Reshaping a minibinder for a streptococcal peptidase C26 domain protein

The target is a Streptococcus peptidase C26 domain protein, or possibly one domain of it: MRQNKPILAICRGVQLVNVAFGGTLNQEIEGHWQGLPFGTSHSIETVDGSVVSKLFGKESQVNSVHRQSIKDLAPNFRVTAVDPRDQTVEAIESIDEHRIIGLQWHPEFLVNEEDGNLELFEYLLNEL

The starting design is an 88-residue minibinder: GDDDRTRLLFILDSAFILLVRRGDRIRIFSAPVDDPKSVERVMRIIKAFLEDDDEAIEALLSDVGESGEAAAVIRLLIELLRRADRRR

Here is the predicted structure of the unmutated complex.
């Protein structure tokens, strides 16, 4: 029943996807703006069994350049990573037949950091 | 037949990027996301993408010009597609 049509939403993209499916946002948060997206500024803790956990392990370092965050998650998603400092949602994935993955950080600027960011893009492309 | 329905959609800060595989070729399309209608456009592109509605996809991509904001992601995707092509 699953279709081979993955969707990856990044940073503001994951916020827009959440709202599009009926969720809400925290409008002004602190501690998630490092300036330029190069290098990392905080950790994430991932949920076992998620795509993010398979690619990034239980814990990883990510960048952060956002002032909003997911508040109420739309019902067709589950949280798959958080910032353990303040529980900010950092990754989601759909719980239905769709293949939607959303990341609150910018993996495209971390693909040389020897972690799961490059592997994420390879994973998505190999599903083609 | 044309069973080349494998597609990948990226939703970024201010752009969509769509990859479509047809046979052994992949094409990359992109369009900007304008802020006042961003949620509506995300809903419409996701529905069109999931329903394989090629006409709706083309309409959404042709409503706006191509954005330069997606360039870093597009360059990365091209490089990775080069690597993933494991021909001998």

All structures and binding outcomes here are computed, and none is measured.

At the centre of the site, the binder's first strand pairs with the target, Leu9 and Ile11 making backbone hydrogen bonds to target Pro6, Leu8 and Ile10. The binder's first helix lies against the target helix running through Leu16 and Phe21, while its third helix covers target Phe121 and Leu125. Binder Asp35 and Asp52 form salt bridges with target Arg12 and Lys5. Each mutant is compared with the working design, the best so far.

Is M43R with R86A a good or bad idea for binding? A good one: predicted affinity rises, and both changes are kept. In the binder's first helix, Met43 rests against target Ala20. Arginine keeps that contact and adds a hydrogen bond to the alanine's backbone. Binder position 86, in the third helix, has no lasting contact either way. The new bond is a plausible cause, but the changes are not tested separately.

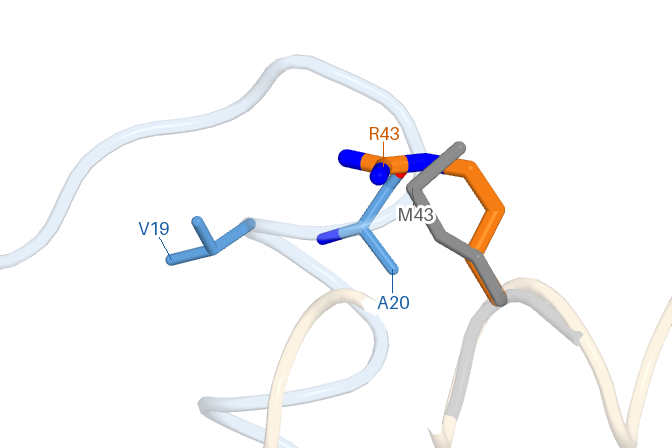
M43R beside target Val19 and Ala20, with the old side chain gray, the new one orange and target residues blue. The close-ups each come from a single predicted structure, whose polar contacts are dashed; the description keeps to bonds found in a majority of the models.

Is the L50W mutant a poorer binder than the working design? Yes, it is predicted to be poorer, so leucine stays. Both side chains, in the first helix, touch target Ile7 and His98, and tryptophan also reaches Phe21 and Ile100. However, binder Ile46 loses target Val17, and binder Asp52 stops packing against target Lys5. The large ring may unsettle its neighbours in this version of the binder.

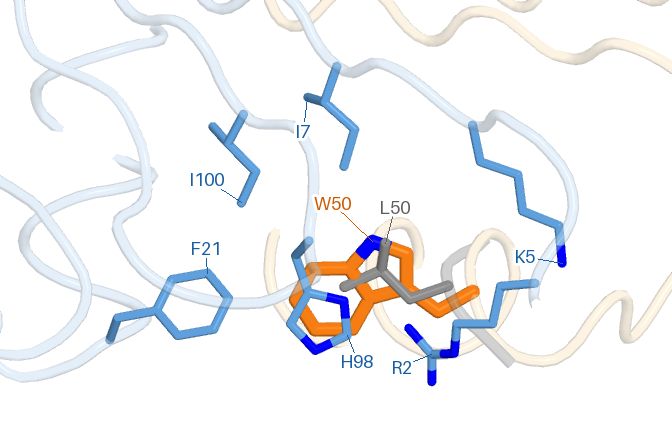
L50W among target Lys5, Ile7, Phe21, His98 and Ile100.

What would you expect from S38A with E69A? Expect stronger binding, and both changes carry forward. Binder Ala38 lies against target Leu16 as serine did, while loop position 69 has no steady partner before or after. Elsewhere, binder Asp13 gains a hydrogen bond to target His106. Alanine suits both a helix and a nonpolar neighbour, which may help at 38, though either change could be responsible.

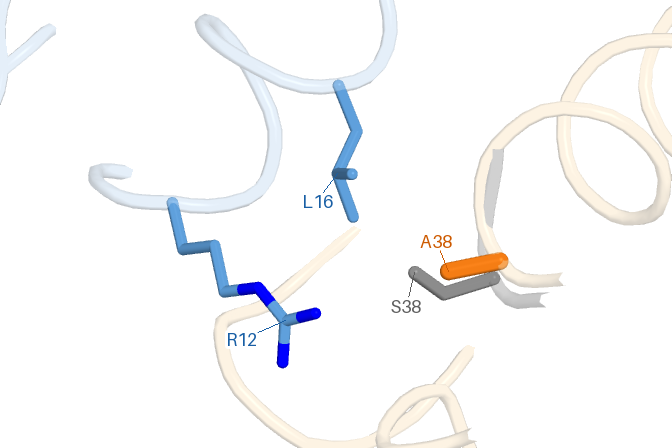
S38A beside target Arg12 and Leu16.

Does L12T leave affinity intact? Yes, modelled affinity is about the same, and the change is not adopted. Binder Leu12, in the loop after the first strand, leans on target Ile10, whereas the smaller threonine only grazes Ile10 and Gly13. That packing seems to contribute little.

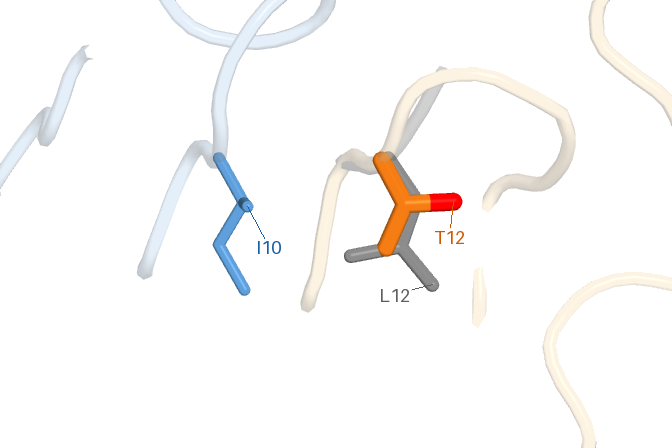
L12T next to target Ile10.

How about V42K with F49L, good idea or bad? Bad: predicted binding drops sharply. In the first helix, binder Val42 fits against target Leu16, Val17 and Ala20, but lysine retains only Leu16. Binder Phe49 covers target Lys5, Pro6 and Ile7, where leucine finds no lasting hold. A charge in a nonpolar patch and the loss of a broad ring could each be costly. Neither change is kept.

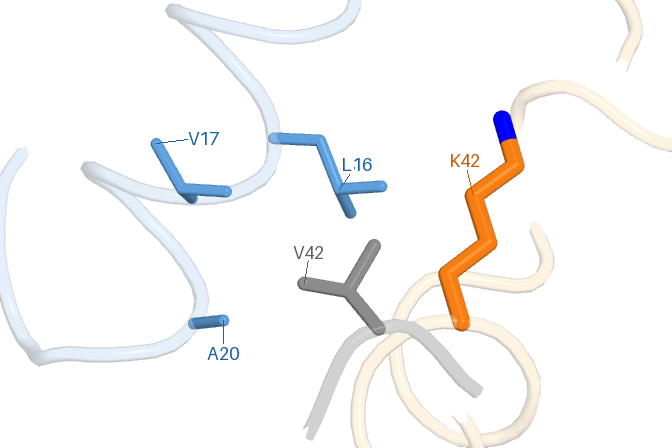
V42K with target Leu16, Val17 and Ala20.

Does L9M make a poorer binder than the working design? Yes, by prediction, so it is dropped. Methionine preserves the strand's backbone bonds to target Pro6 and Leu8 and its packing against Ile7, so the local contacts do not explain the decline. Further along, binder Asp13 loses target Cys11 and His106, which may contribute.

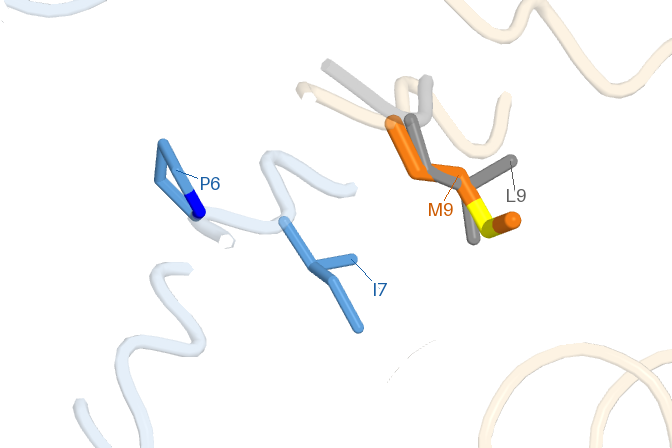
L9M beside target Pro6 and Ile7.

What should happen when I11L and L12I are applied together? Expect much weaker binding; both are discarded. Binder Ile11 touches target Ile7, Ala9 and Gly13. Leucine keeps the backbone bonds but packs against Ala9 alone. Binder position 12 still meets target Ile10, while neighbouring Asp13 loses its packing against target Cys11 and Arg12. Moving the side-chain branch points may distort the end of the strand, though the blame cannot be divided.

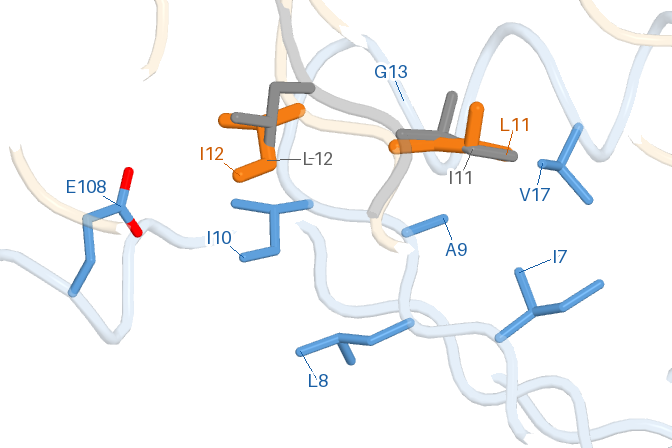
I11L and L12I with target Ile7 through Ile10, Gly13 and Val17.

Does L8I leave affinity where it was? No, computed affinity increases, and this mutant becomes the working design. In the first strand, binder Leu8 touches target Pro6 and Leu124, and isoleucine extends the contact to Leu125 and Leu128. Branching close to the backbone favors a strand and probably fits this nonpolar patch better.

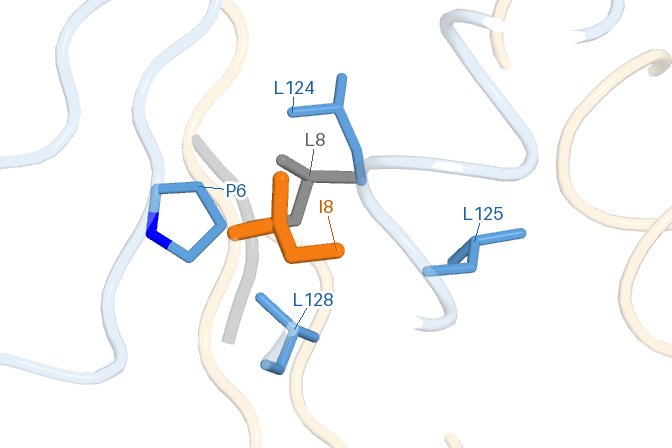
L8I among target Pro6, Leu124, Leu125 and Leu128.

Is combining L12T and L50W a good idea or a bad one? Neither, really: predicted binding holds steady, and the working design stands. Threonine again loosens the contact with target Ile10, and tryptophan again adds target Phe21 and Ile100. The effects may cancel, or both may be small.

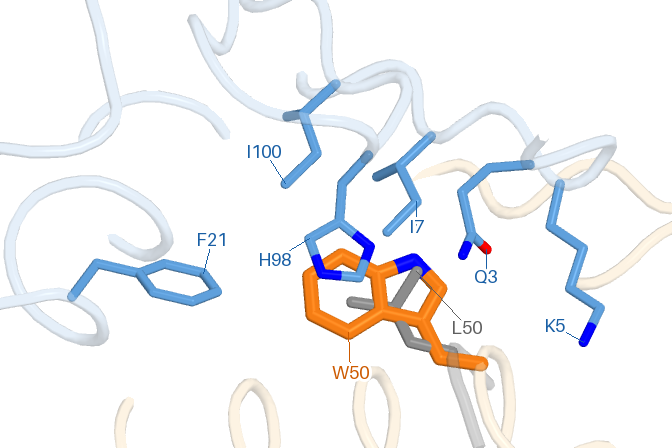
L50W, from the mutant with L12T, near target Ile7, Phe21, His98 and Ile100.

Is the I46P mutant a poorer binder? Yes, it is modelled as poorer and set aside. Binder Ile46 sits against target Ile7 and Phe21, while proline only brushes Ile7. Proline also lacks the backbone hydrogen that a helix uses for bonding, so it likely disturbs the first helix too.

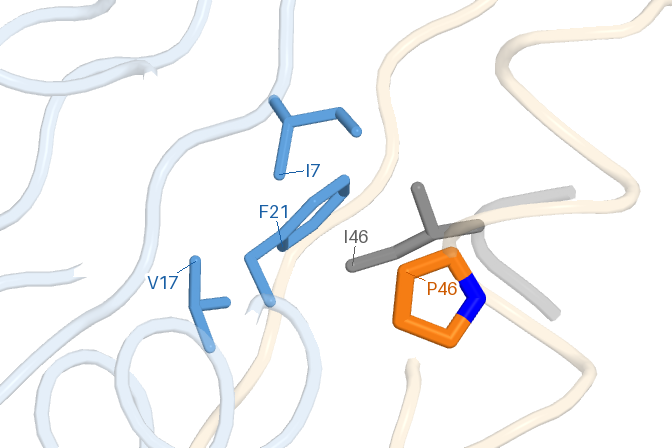
I46P facing target Ile7, Val17 and Phe21.

What would you expect of L19T with L50W? Expect far weaker binding, so the pair is rejected. Binder Leu19, in the second strand, lightly touches target Leu125, and threonine loses that contact. Binder Trp50 makes its wider contacts but lacks the backbone hydrogen bond to target Lys5. These losses look small for such a drop; perhaps Leu19 supports the binder's own fold.

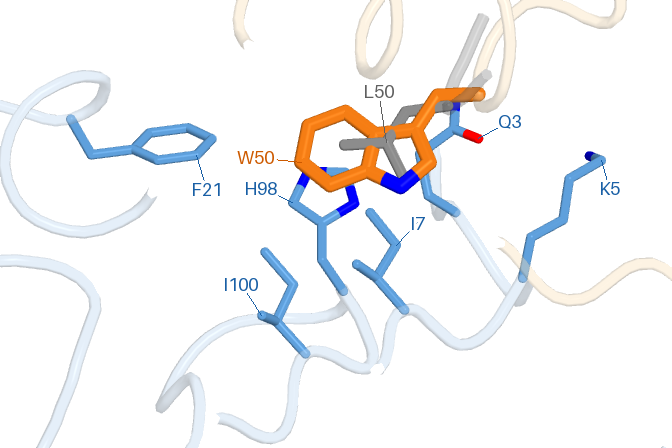
L50W, from the mutant with L19T, near target Lys5, Ile7, Phe21 and His98.

Does R5V with L50W leave affinity intact? Yes, predicted affinity is preserved, though neither change is taken up. Binder position 5, in the first strand, has no lasting target contact as either residue. Binder Trp50 keeps the bond to target Lys5 this time, and binder Thr6 loses target Leu128 at no evident cost.

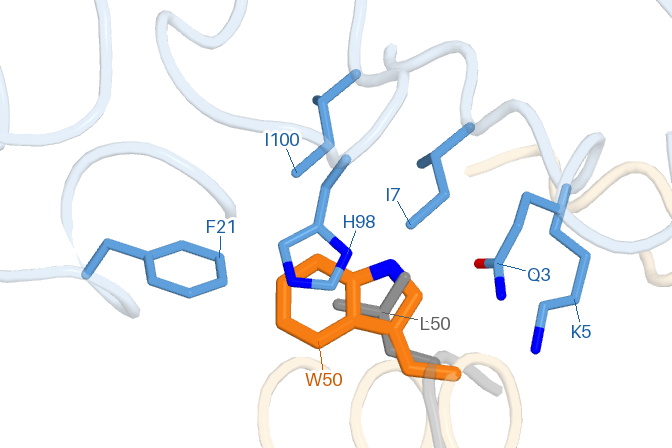
L50W, from the mutant with R5V, near target Lys5, Ile7, Phe21 and His98.

And L50W alone on the current working design, good idea or bad? Neither: computed binding holds level, and leucine remains. Reaching target Phe21 and Ile100 brings no net benefit, and the earlier penalty apparently depends on the surrounding sequence. This also implicates L19T, alone or through its pairing with tryptophan, in that mutant's steep drop.

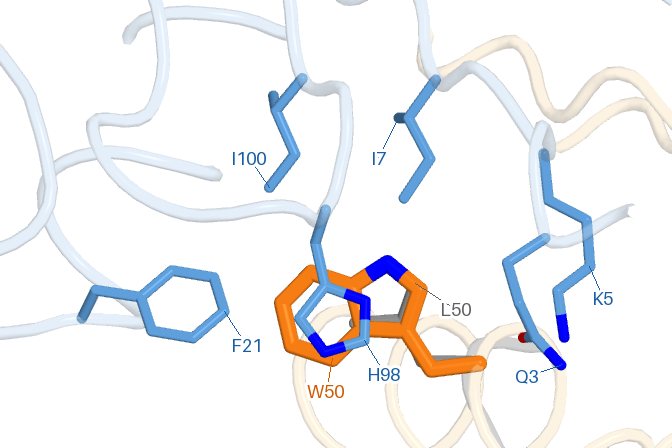
L50W alone, with target Lys5, Ile7, Phe21, His98 and Ile100.

Is the V39L mutant a poorer binder than the working design? No, it is predicted to be equivalent, and valine stays. Binder Val39, in the first helix, touches target Val19 and Ala20, and leucine adds Leu16. There seems to be room for a larger side chain but little reward for it.

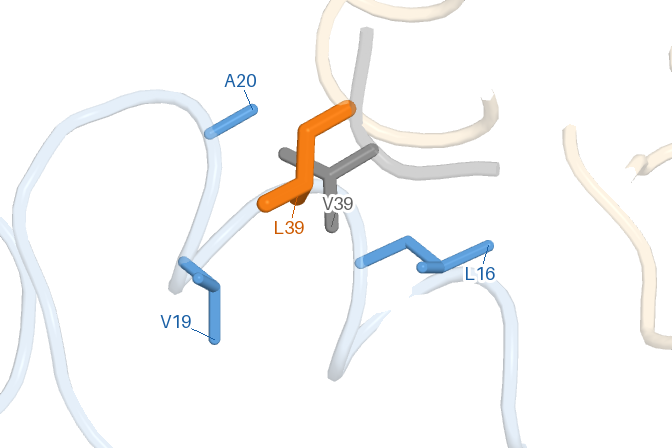
V39L against target Leu16, Val19 and Ala20.

What would D35R with L50W do? Expect roughly unchanged binding, which leaves the working design as it is. Binder Asp35, in a loop, gives up its salt bridge with target Arg12, and arginine puts a like charge nearby. Tryptophan makes its familiar contacts. Since L50W alone is neutral here, the bridge appears dispensable, perhaps because water screens these charges.

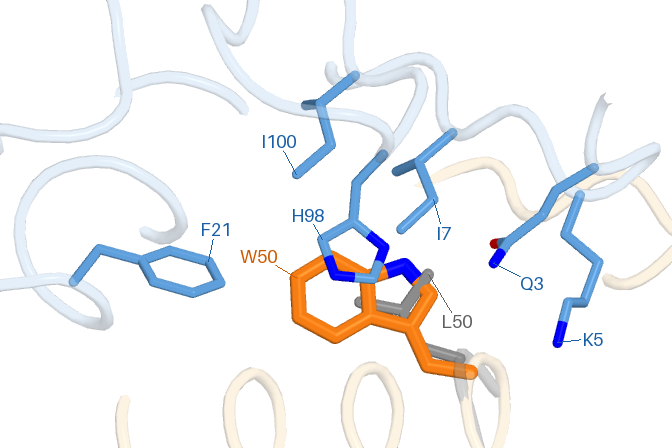
L50W, from the mutant with D35R, near target Ile7, Phe21, His98 and Ile100.

Does A69S leave affinity intact? No, predicted affinity falls steeply, and alanine stays. Binder Ala69 has no steady target contact, while serine hydrogen bonds to target Glu108, which binder Ala72 now also touches. These gains do not explain the loss. The loop may shift unfavorably, or the bond may not repay the cost of shedding water.

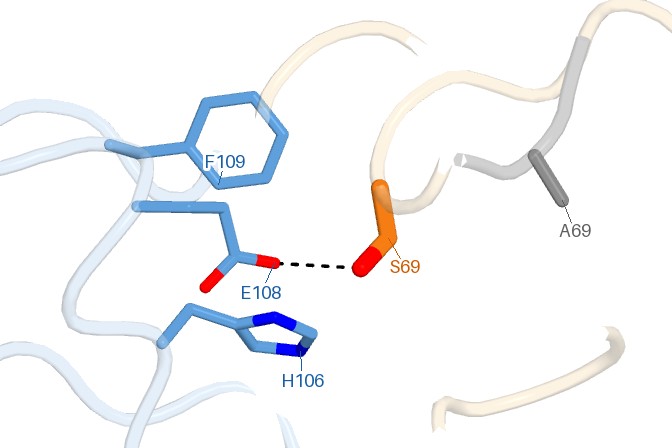
A69S near target His106, Glu108 and Phe109, with the old binder laid onto the new pose.

The best design overall carries L8I, S38A, M43R, E69A and R86A. It is predicted to bind far better than the start, with a confidently modelled interface.

Its sequence is: GDDDRTRILFILDSAFILLVRRGDRIRIFSAPVDDPKAVERVRRIIKAFLEDDDEAIEALLSDVGESGAAAAVIRLLIELLRRADARR

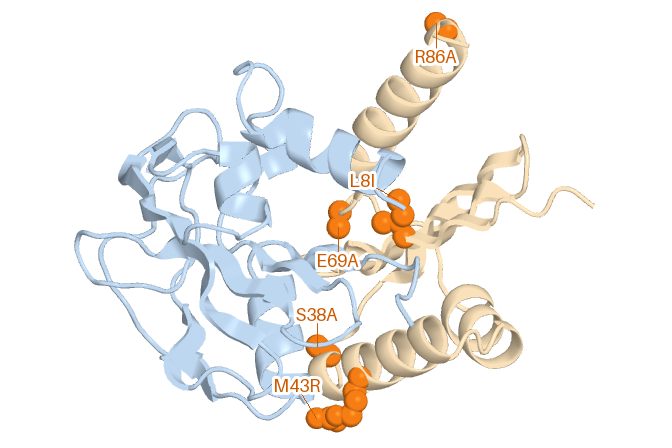
The final complex, target pale blue and binder pale orange, with side chains that differ from the start as orange spheres.

The predictions favor a binder that pairs a strand with target Pro6 through Ile10 and surrounds it with well-fitted nonpolar side chains. On that binder strand, they prefer isoleucine at 8 and leucine over methionine at 9, with Ile11 best left in place. In the binder's first helix, Val42, Ile46 and Phe49 carry much of the packing, while its third-helix Leu76 and Leu80, never varied, cover the patch around target Phe121. Binder Ala38, Arg43 and Ala69 are also favored, though each arrives with a second change.

Binder positions 12, 35 and 39 tolerate some variation, and tryptophan at 50 is neutral at best. The predictions disfavor proline at 46, serine at 69, and the pairs V42K with F49L, I11L with L12I, and L19T with L50W. Against this target, an added contact or hydrogen bond is not enough by itself to raise predicted affinity.